# Fitting a minibinder to a bacterial winged helix protein

Let's begin with a proline. It sits in a helix of our target, a bacterial winged helix DNA-binding domain-containing protein, and side chains from two helices of a 93-residue minibinder gather around its ring.

Here is the target: MTAPAFDETIHAPLRLKACVQLSTVQQMAFSALRDDLRVADSVLSKHLKTLAEAGYVTLDRPTGQGGRPRTWVSLTKEGRRALAGHLAALEEMVTATRAAPPVT

And here is the starting binder: SNINPARLIERLEGVIDKYKSRMTANDLLDAKMIYAIIMWDATKGKEPDDIYEYLMREFGGELSPLQKRVLREMYEAWVEVEEEAKAEAAEAQ

Backbone model:
């Protein structure tokens, strides 16, 4: 069970969307994630750097491949937990709002 | 707070429902993310104009035309809910 924990790093729109998409797989090619998010390479690289600095994603370039190496993106264990906590915080806020009496 | 959160939920869900049949799965994901961001920031007292400009700057270039309309209508709903709350507070004095 993941306790709600709002996370400012994840709350940014493109970072939140990236984390959600990465959460559905064990890893995703950078180009596939870029295309899903409909952003330029530099924009995605900037956001992934921020997530990596927070410890939430890893970037992996397998060695020994000919041509340009592919970059694979994965959520870390900590990133999966942080995303779950963030989503739980958002859902708790909506649920509490619906249960609260009308404000007067 | 200048917001009626239950009213805001009703209005934002109404915007999603209005366009849901025209949305791809990615459009619906975007709409739900925008909804969640707006709800969080509204309940924290953020200004609608500031959050609209932020979302358009940080996300708007990546939104479909339908999702830009959804974002705009959610912003307008937020503004209207704030105006309703101000009017109600003024009459309760």
């Amino acid at each position: 069970m993941t306790a709600p924990a709002f996370d400012e790093t994840i709350h940014a729109p493109l970072r939140l969307k990236a984390c959600v998409q990465l959460s559905t797989v064990q890893q995703m090619a950078f180009s596939a994630l870029r295309d899903d998010l409909r952003v330029a390479d530099s924009v995605l690289s900037k956001h992934l750097k921020t997530l990596a600095e927070a410890g939430y994603v890893t970037l992996d370039r397998p060695t020994g491949q000919g041509g340009r190496p592919r970059t694979w993106v994965s959520l870390t264990k900590e990133g999966r937990r942080a995303l779950a906590g963030h989503l739980a915080a958002l859902e708790e806020m909506v649920t509490a709002t619906r249960a609260a009496p009308p404000v007067t | 707070s200048n917001i009626n959160p239950a009213r805001l939920i009703e209005r934002l869900e109404g915007v999603i429902d209005k366009y849901k049949s025209r949305m791809t799965a990615n459009d619906l994901l975007d709409a739900k993310m925008i909804y969640a961001i707006i709800m969080w920031d509204a309940t924290k007292g953020k200004e609608p104009d500031d959050i609209y400009e932020y979302l358009m700057r940080e996300f708007g270039g990546e939104l479909s035309p339908l999702q830009k309309r959804v974002l705009r209508e959610m912003y307008e709903a937020w503004v209207e809910v704030e105006e309703e709350a101000k009017a109600e507070a003024a009459e309760a004095q």

Every structure we discuss is a computed model, and every binding outcome is a prediction drawn from such models, not a measurement.

At the outset, the binder's first helix lies against target Thr97 and Arg98. Its second runs past target Lys17, Pro13 (our proline) and Met93, while its third covers Pro13 and reaches the target loop holding Arg38 and Val39. Each candidate is made from the best design so far and compared with it.

## Glu62Leu

In the binder's third helix, Glu62 rests against target Leu14 and Val39 and makes a backbone hydrogen bond with Arg38. We change it to leucine.

Computed binding stays about level, so we keep the starting design. The leucine trades those contacts for packing against target Arg38, and binder Leu29 leaves target Lys17. Removing the charge while keeping similar bulk seems to achieve little.

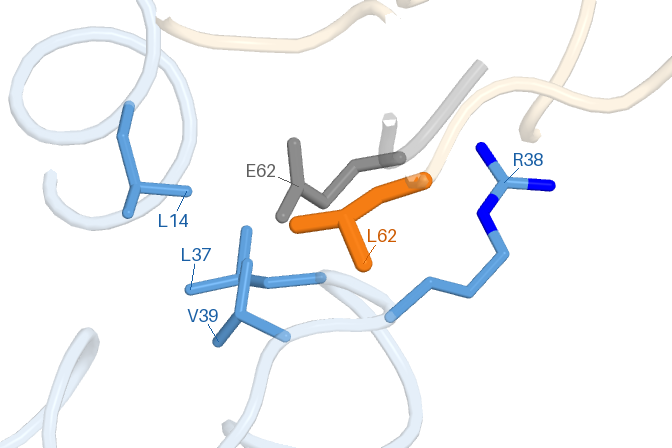
Glu62Leu, with the old side chain in gray, the new one in orange, and target Leu14, Leu37, Arg38 and Val39 in blue. The close-ups each come from a single predicted structure, whose polar contacts are dashed; the text goes by what most predictions agree on, which may be fewer bonds.

## Tyr54Val

Binder Tyr54, also in the third helix, lies against target Pro13. This candidate replaces its aromatic ring with a small, branched valine.

There is little difference in computed binding, and tyrosine stays. Valine still reaches the proline, which suggests that this contact does not need a large ring.

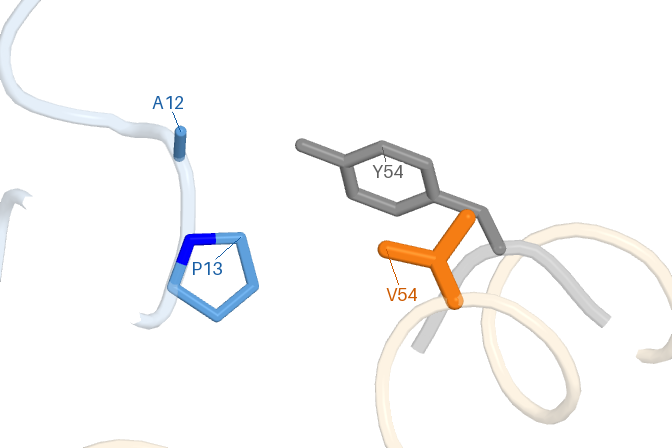
Tyr54Val beside target Ala12 and Pro13.

## Leu29Gln

Now move to the binder's second helix, where Leu29 leans on target Lys17, and put in a polar glutamine.

Computed binding holds steady, so the change is set aside. Glutamine hydrogen-bonds to target Gln21 and binder Asp30 gains packing against Lys17, while binder Glu62 loses its backbone hydrogen bond with target Arg38. The gains and losses may simply cancel.

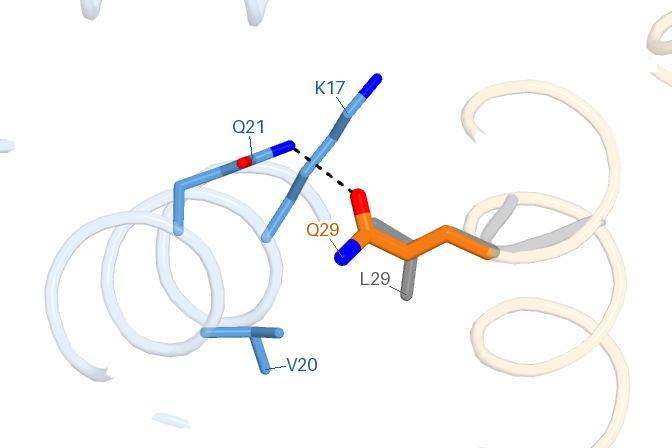
Leu29Gln with target Lys17, Val20 and Gln21.

## Leu55Val

Leu55 is another of the binder's third-helix residues touching target Pro13. Here it shrinks to valine.

Computed binding is much the same, and we retain leucine. Valine keeps the proline contact amid a wider reshuffle. For instance, binder Tyr35 and Asp41 gain hydrogen bonds to target Arg98 and His11, respectively, while binder Leu29 and Phe59 lose touch with target Lys17. New hydrogen bonds, you see, need not mean a better design.

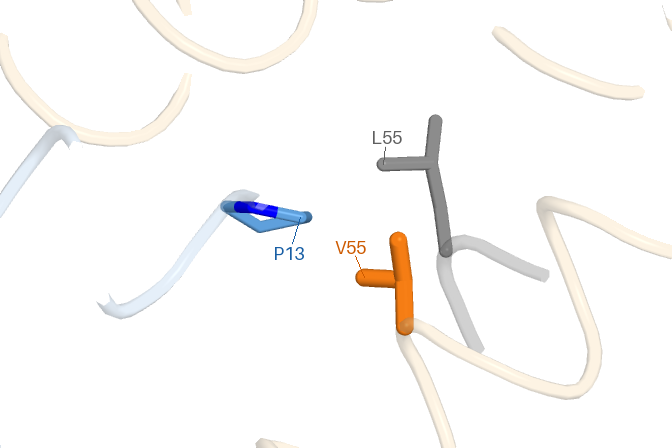
Leu55Val next to target Pro13.

## Glu62Ala

Return to binder Glu62, which contacts target Leu14, Arg38 and Val39, and cut it back to alanine.

Computed binding goes up sharply, making this the best design so far. Yet alanine only grazes target Leu14, Leu37, Arg38 and Val39, so added contacts do not explain the gain. Since leucine did not help, a reasonable inference is that this spot is cramped and a small side chain relieves it.

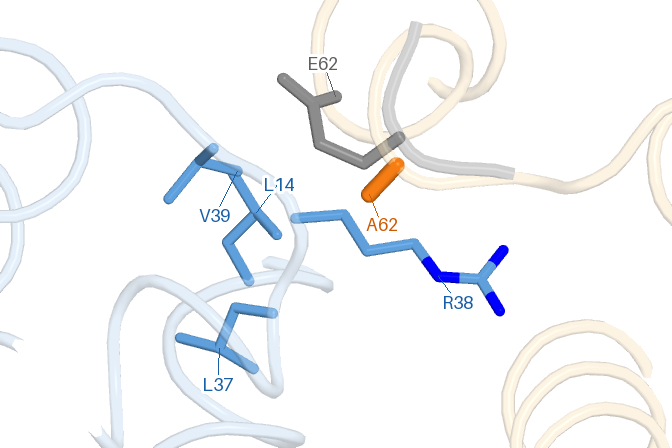
Glu62Ala among target Leu14, Leu37, Arg38 and Val39.

## Asp30Glu

Asp30, in the binder's second helix, forms a salt bridge with target Lys17. Glutamate offers the same charge on a side chain one carbon longer.

Computed binding goes down a long way, and aspartate stays. The glutamate keeps the salt bridge and also lies against the lysine, so the contacts show no obvious fault. Perhaps the longer, more flexible side chain is costlier to hold in position.

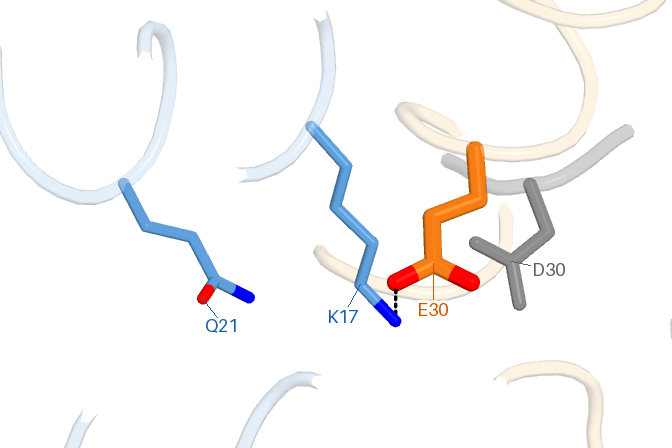
Asp30Glu with target Lys17 and Gln21.

## Glu13Leu

Over on the binder's first helix, Glu13 makes a salt bridge with target Arg98. We substitute an uncharged leucine.

Computed binding hardly moves, and the change is not carried forward. Leucine just brushes the arginine, and the salt bridge is gone. That pairing probably contributes little, as often happens when water competes for both charges.

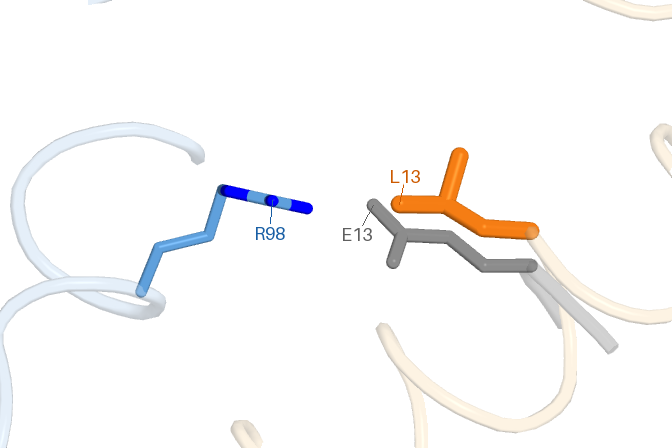
Glu13Leu near target Arg98.

## Ala62Arg

Binder Ala62 sits lightly against target Leu14 and the stretch from Leu37 to Val39. This candidate puts a long, positively charged arginine there.

Down goes computed binding, by a wide margin, so we keep alanine. The model cannot place the binder reliably, leaving no new contacts to interpret. Crowding is a plausible cause, perhaps compounded by repulsion from target Arg38.

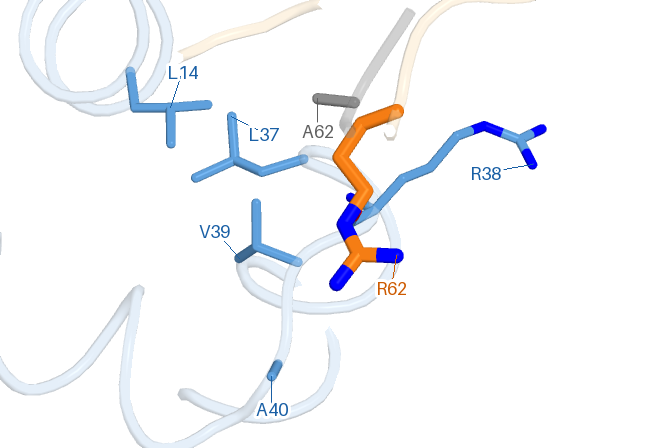
Ala62Arg with target Leu14, Leu37, Arg38, Val39 and Ala40.

## Ser64Arg

Two residues along, in a binder loop, Ser64 makes only glancing contact with target Arg38. We change this serine to arginine.

Computed binding goes up substantially, and Arg64 joins Ala62 in the best design so far. The new arginine lies against target Arg38, bringing like charges close, though the flat ends of arginines can stack despite their charge. Meanwhile, binder Asp27 and Asp30 gain salt bridges to Arg38, and binder Asn26 gains a hydrogen bond to the backbone of target Asp36. The benefit may come from this surrounding network, which could outweigh the repulsion.

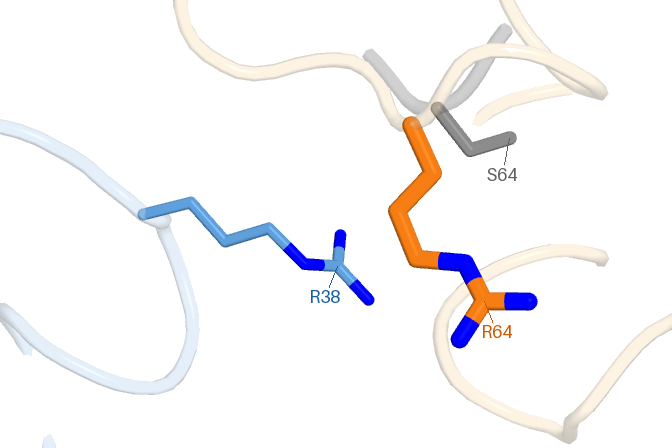
Ser64Arg alongside target Arg38.

## Asn26Gln

Asn26, in the binder's second helix, now hydrogen-bonds to target Lys17, Gln21 and the backbone of Asp36. Glutamine carries the same amide one carbon farther out.

This sends computed binding down steeply, and asparagine remains. Glutamine holds on to Lys17 and Gln21 but misses the Asp36 backbone. Binder Asp27 also loses its bridge to target Arg38, and binder Glu58 leaves target Pro13. The network appears to depend on the shorter reach.

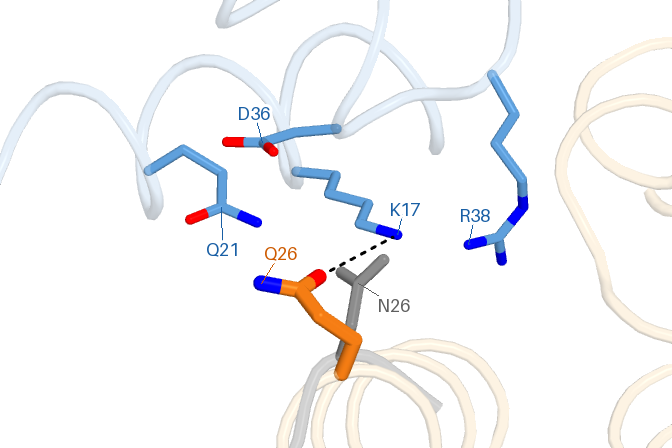
Asn26Gln amid target Lys17, Gln21, Asp36 and Arg38.

## Asp30Tyr

Binder Asp30 at this stage pairs with both Lys17 and Arg38 of the target. We replace it with tyrosine.

Computed binding goes far down, and the change is dropped. No dependable bound arrangement emerges, so we can only infer the cause: a bulky, neutral ring cannot supply those salt bridges. Taken with the glutamate result, this suggests that size matters here as well as charge.

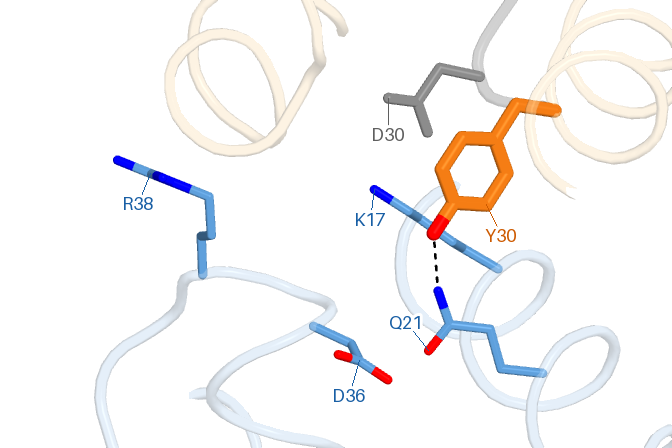
Asp30Tyr with target Lys17, Gln21, Asp36 and Arg38.

## Ala62Val

Consider binder Ala62 again, skimming target Leu14 and the Arg38 loop. Valine adds two methyl groups to it.

Computed binding goes down markedly, so alanine keeps its place. Valine presses on target Arg38, which loses its salt bridges to binder Asp27 and Asp30. The bond from binder Asn26 to the target's Asp36 backbone also disappears. Even modest bulk seems to unsettle the neighboring polar contacts.

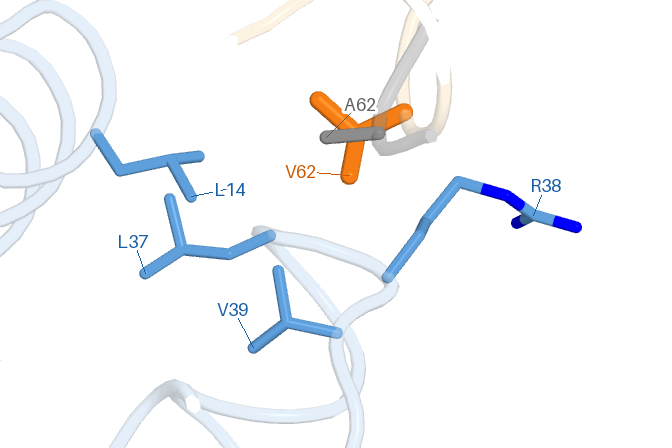
Ala62Val beside target Leu14, Leu37, Arg38 and Val39.

## Ala62Glu

Next, that same lightly touching alanine goes back to the starting glutamate, this time with binder Arg64 present.

Computed binding goes down heavily, and we stay with alanine. Glutamate lies against target Leu14, Arg38 and Val39, but binder Asp27 loses its bridge to Arg38, and the charge of binder Arg64 is no longer close to that arginine. An acid near a target arginine sounds attractive, yet its size apparently counts for more.

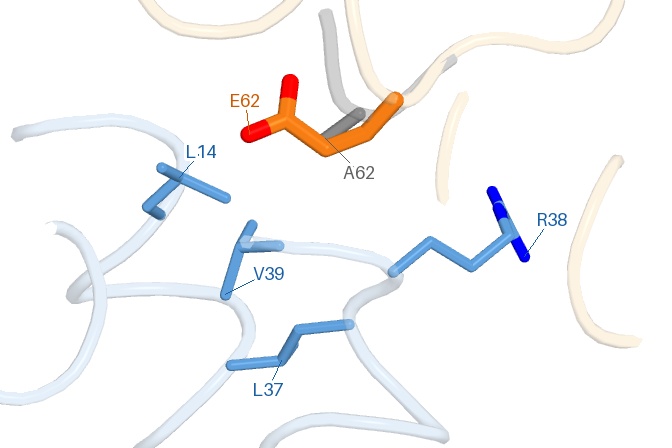
Ala62Glu with target Leu14, Leu37, Arg38 and Val39.

## Ile9Gln

Back on the binder's first helix, Ile9 rests on target Thr97 and Arg98. This candidate makes it glutamine.

Computed binding is essentially unchanged, and isoleucine is retained. Glutamine preserves the packing and adds hydrogen bonds to the target backbone at Val94 and Arg98, while binder Tyr35 meets Val94. The new bonds may only repay the cost of taking the amide out of water.

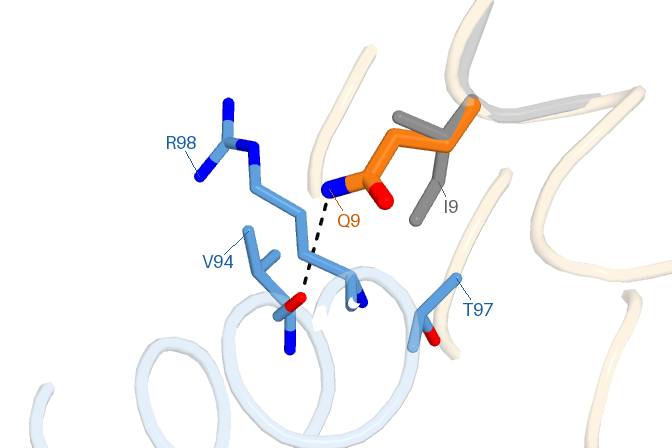
Ile9Gln near target Val94, Thr97 and Arg98.

## Met33Ile

From the binder's second helix, Met33 nestles against target Pro13, Leu16 and Lys17. We exchange it for a branched isoleucine.

Computed binding goes up, clearly though less dramatically than in the earlier gains, and Ile33 enters the best design so far. It touches the same target residues. Nearby, binder Leu29 gains contact with target Gln21, and binder Phe59 loses contact with target Lys17. Possibly the stiffer side chain fills this space while giving up less freedom of motion.

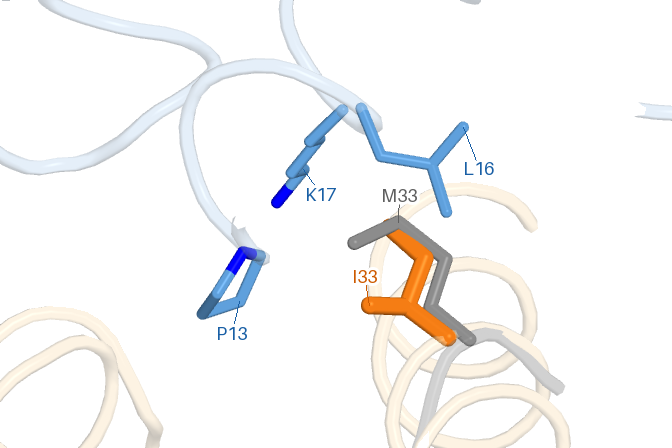
Met33Ile against target Pro13, Leu16 and Lys17.

## Thr43Val

Farther along that helix, binder Thr43 touches target Met93. Valine has nearly the same shape, with a methyl in place of the hydroxyl.

Computed binding stays about where it was, so threonine remains. Valine meets the same methionine, suggesting that the hydroxyl matters little to this contact.

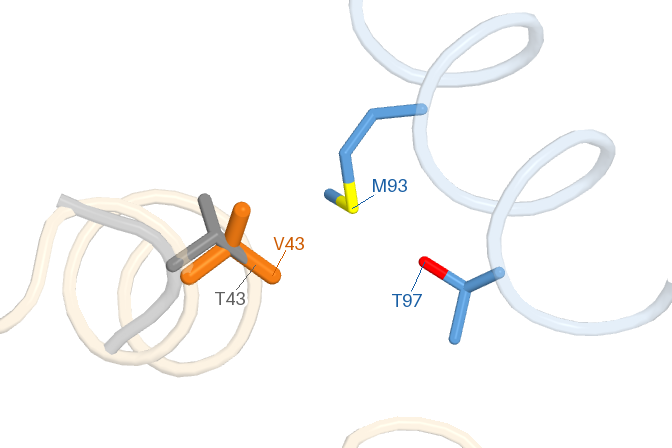
Thr43Val beside target Met93 and Thr97.

## Glu62Ala, Ser64Arg and Met33Ile together

The best design of the series carries these three changes, and its computed binding is far above that of the start.

Here is its sequence: SNINPARLIERLEGVIDKYKSRMTANDLLDAKIIYAIIMWDATKGKEPDDIYEYLMREFGGALRPLQKRVLREMYEAWVEVEEEAKAEAAEAQ

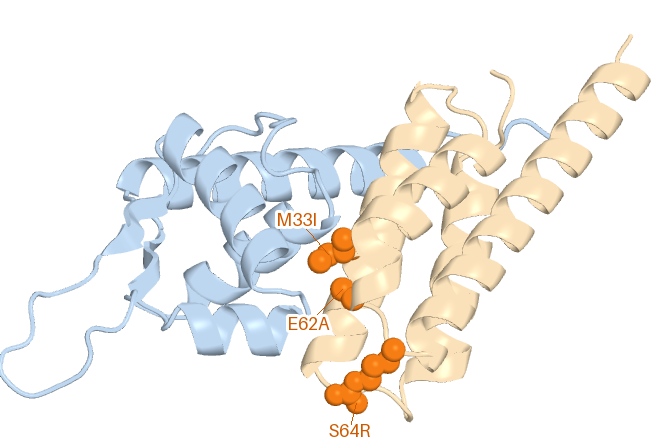
The whole final complex, with the target in pale blue, the binder in pale orange, and the Met33Ile, Glu62Ala and Ser64Arg side chains as orange spheres.

So what does this target want? The predictions favor a largely nonpolar cover over target Pro13, supplied by binder Ile33, Ile37, Tyr54, Leu55 and Phe59, with Glu58 alongside. Isoleucine is preferred to methionine at 33, and valine is tolerated at 54 or 55. Binder Trp40 extends the modeled interface across target Phe6, His11, Leu90 and Met93, although no candidate tests its importance.

Around target Lys17, Asp36 and Arg38, the predictions are more exacting. They favor short polar side chains on the binder, with asparagine at 26 and aspartate at 30 accompanied by the untested Asp27, plus arginine at 64 and a small alanine at 62. Binder positions 9, 13, 29 and 43 look more forgiving, on the evidence of one change each.

What the predictions tell us to avoid is lengthening the binder's side chains at 26 and 30, even with the chemistry preserved, putting a bulky neutral ring at 30, or filling the space at 62 with something larger than alanine.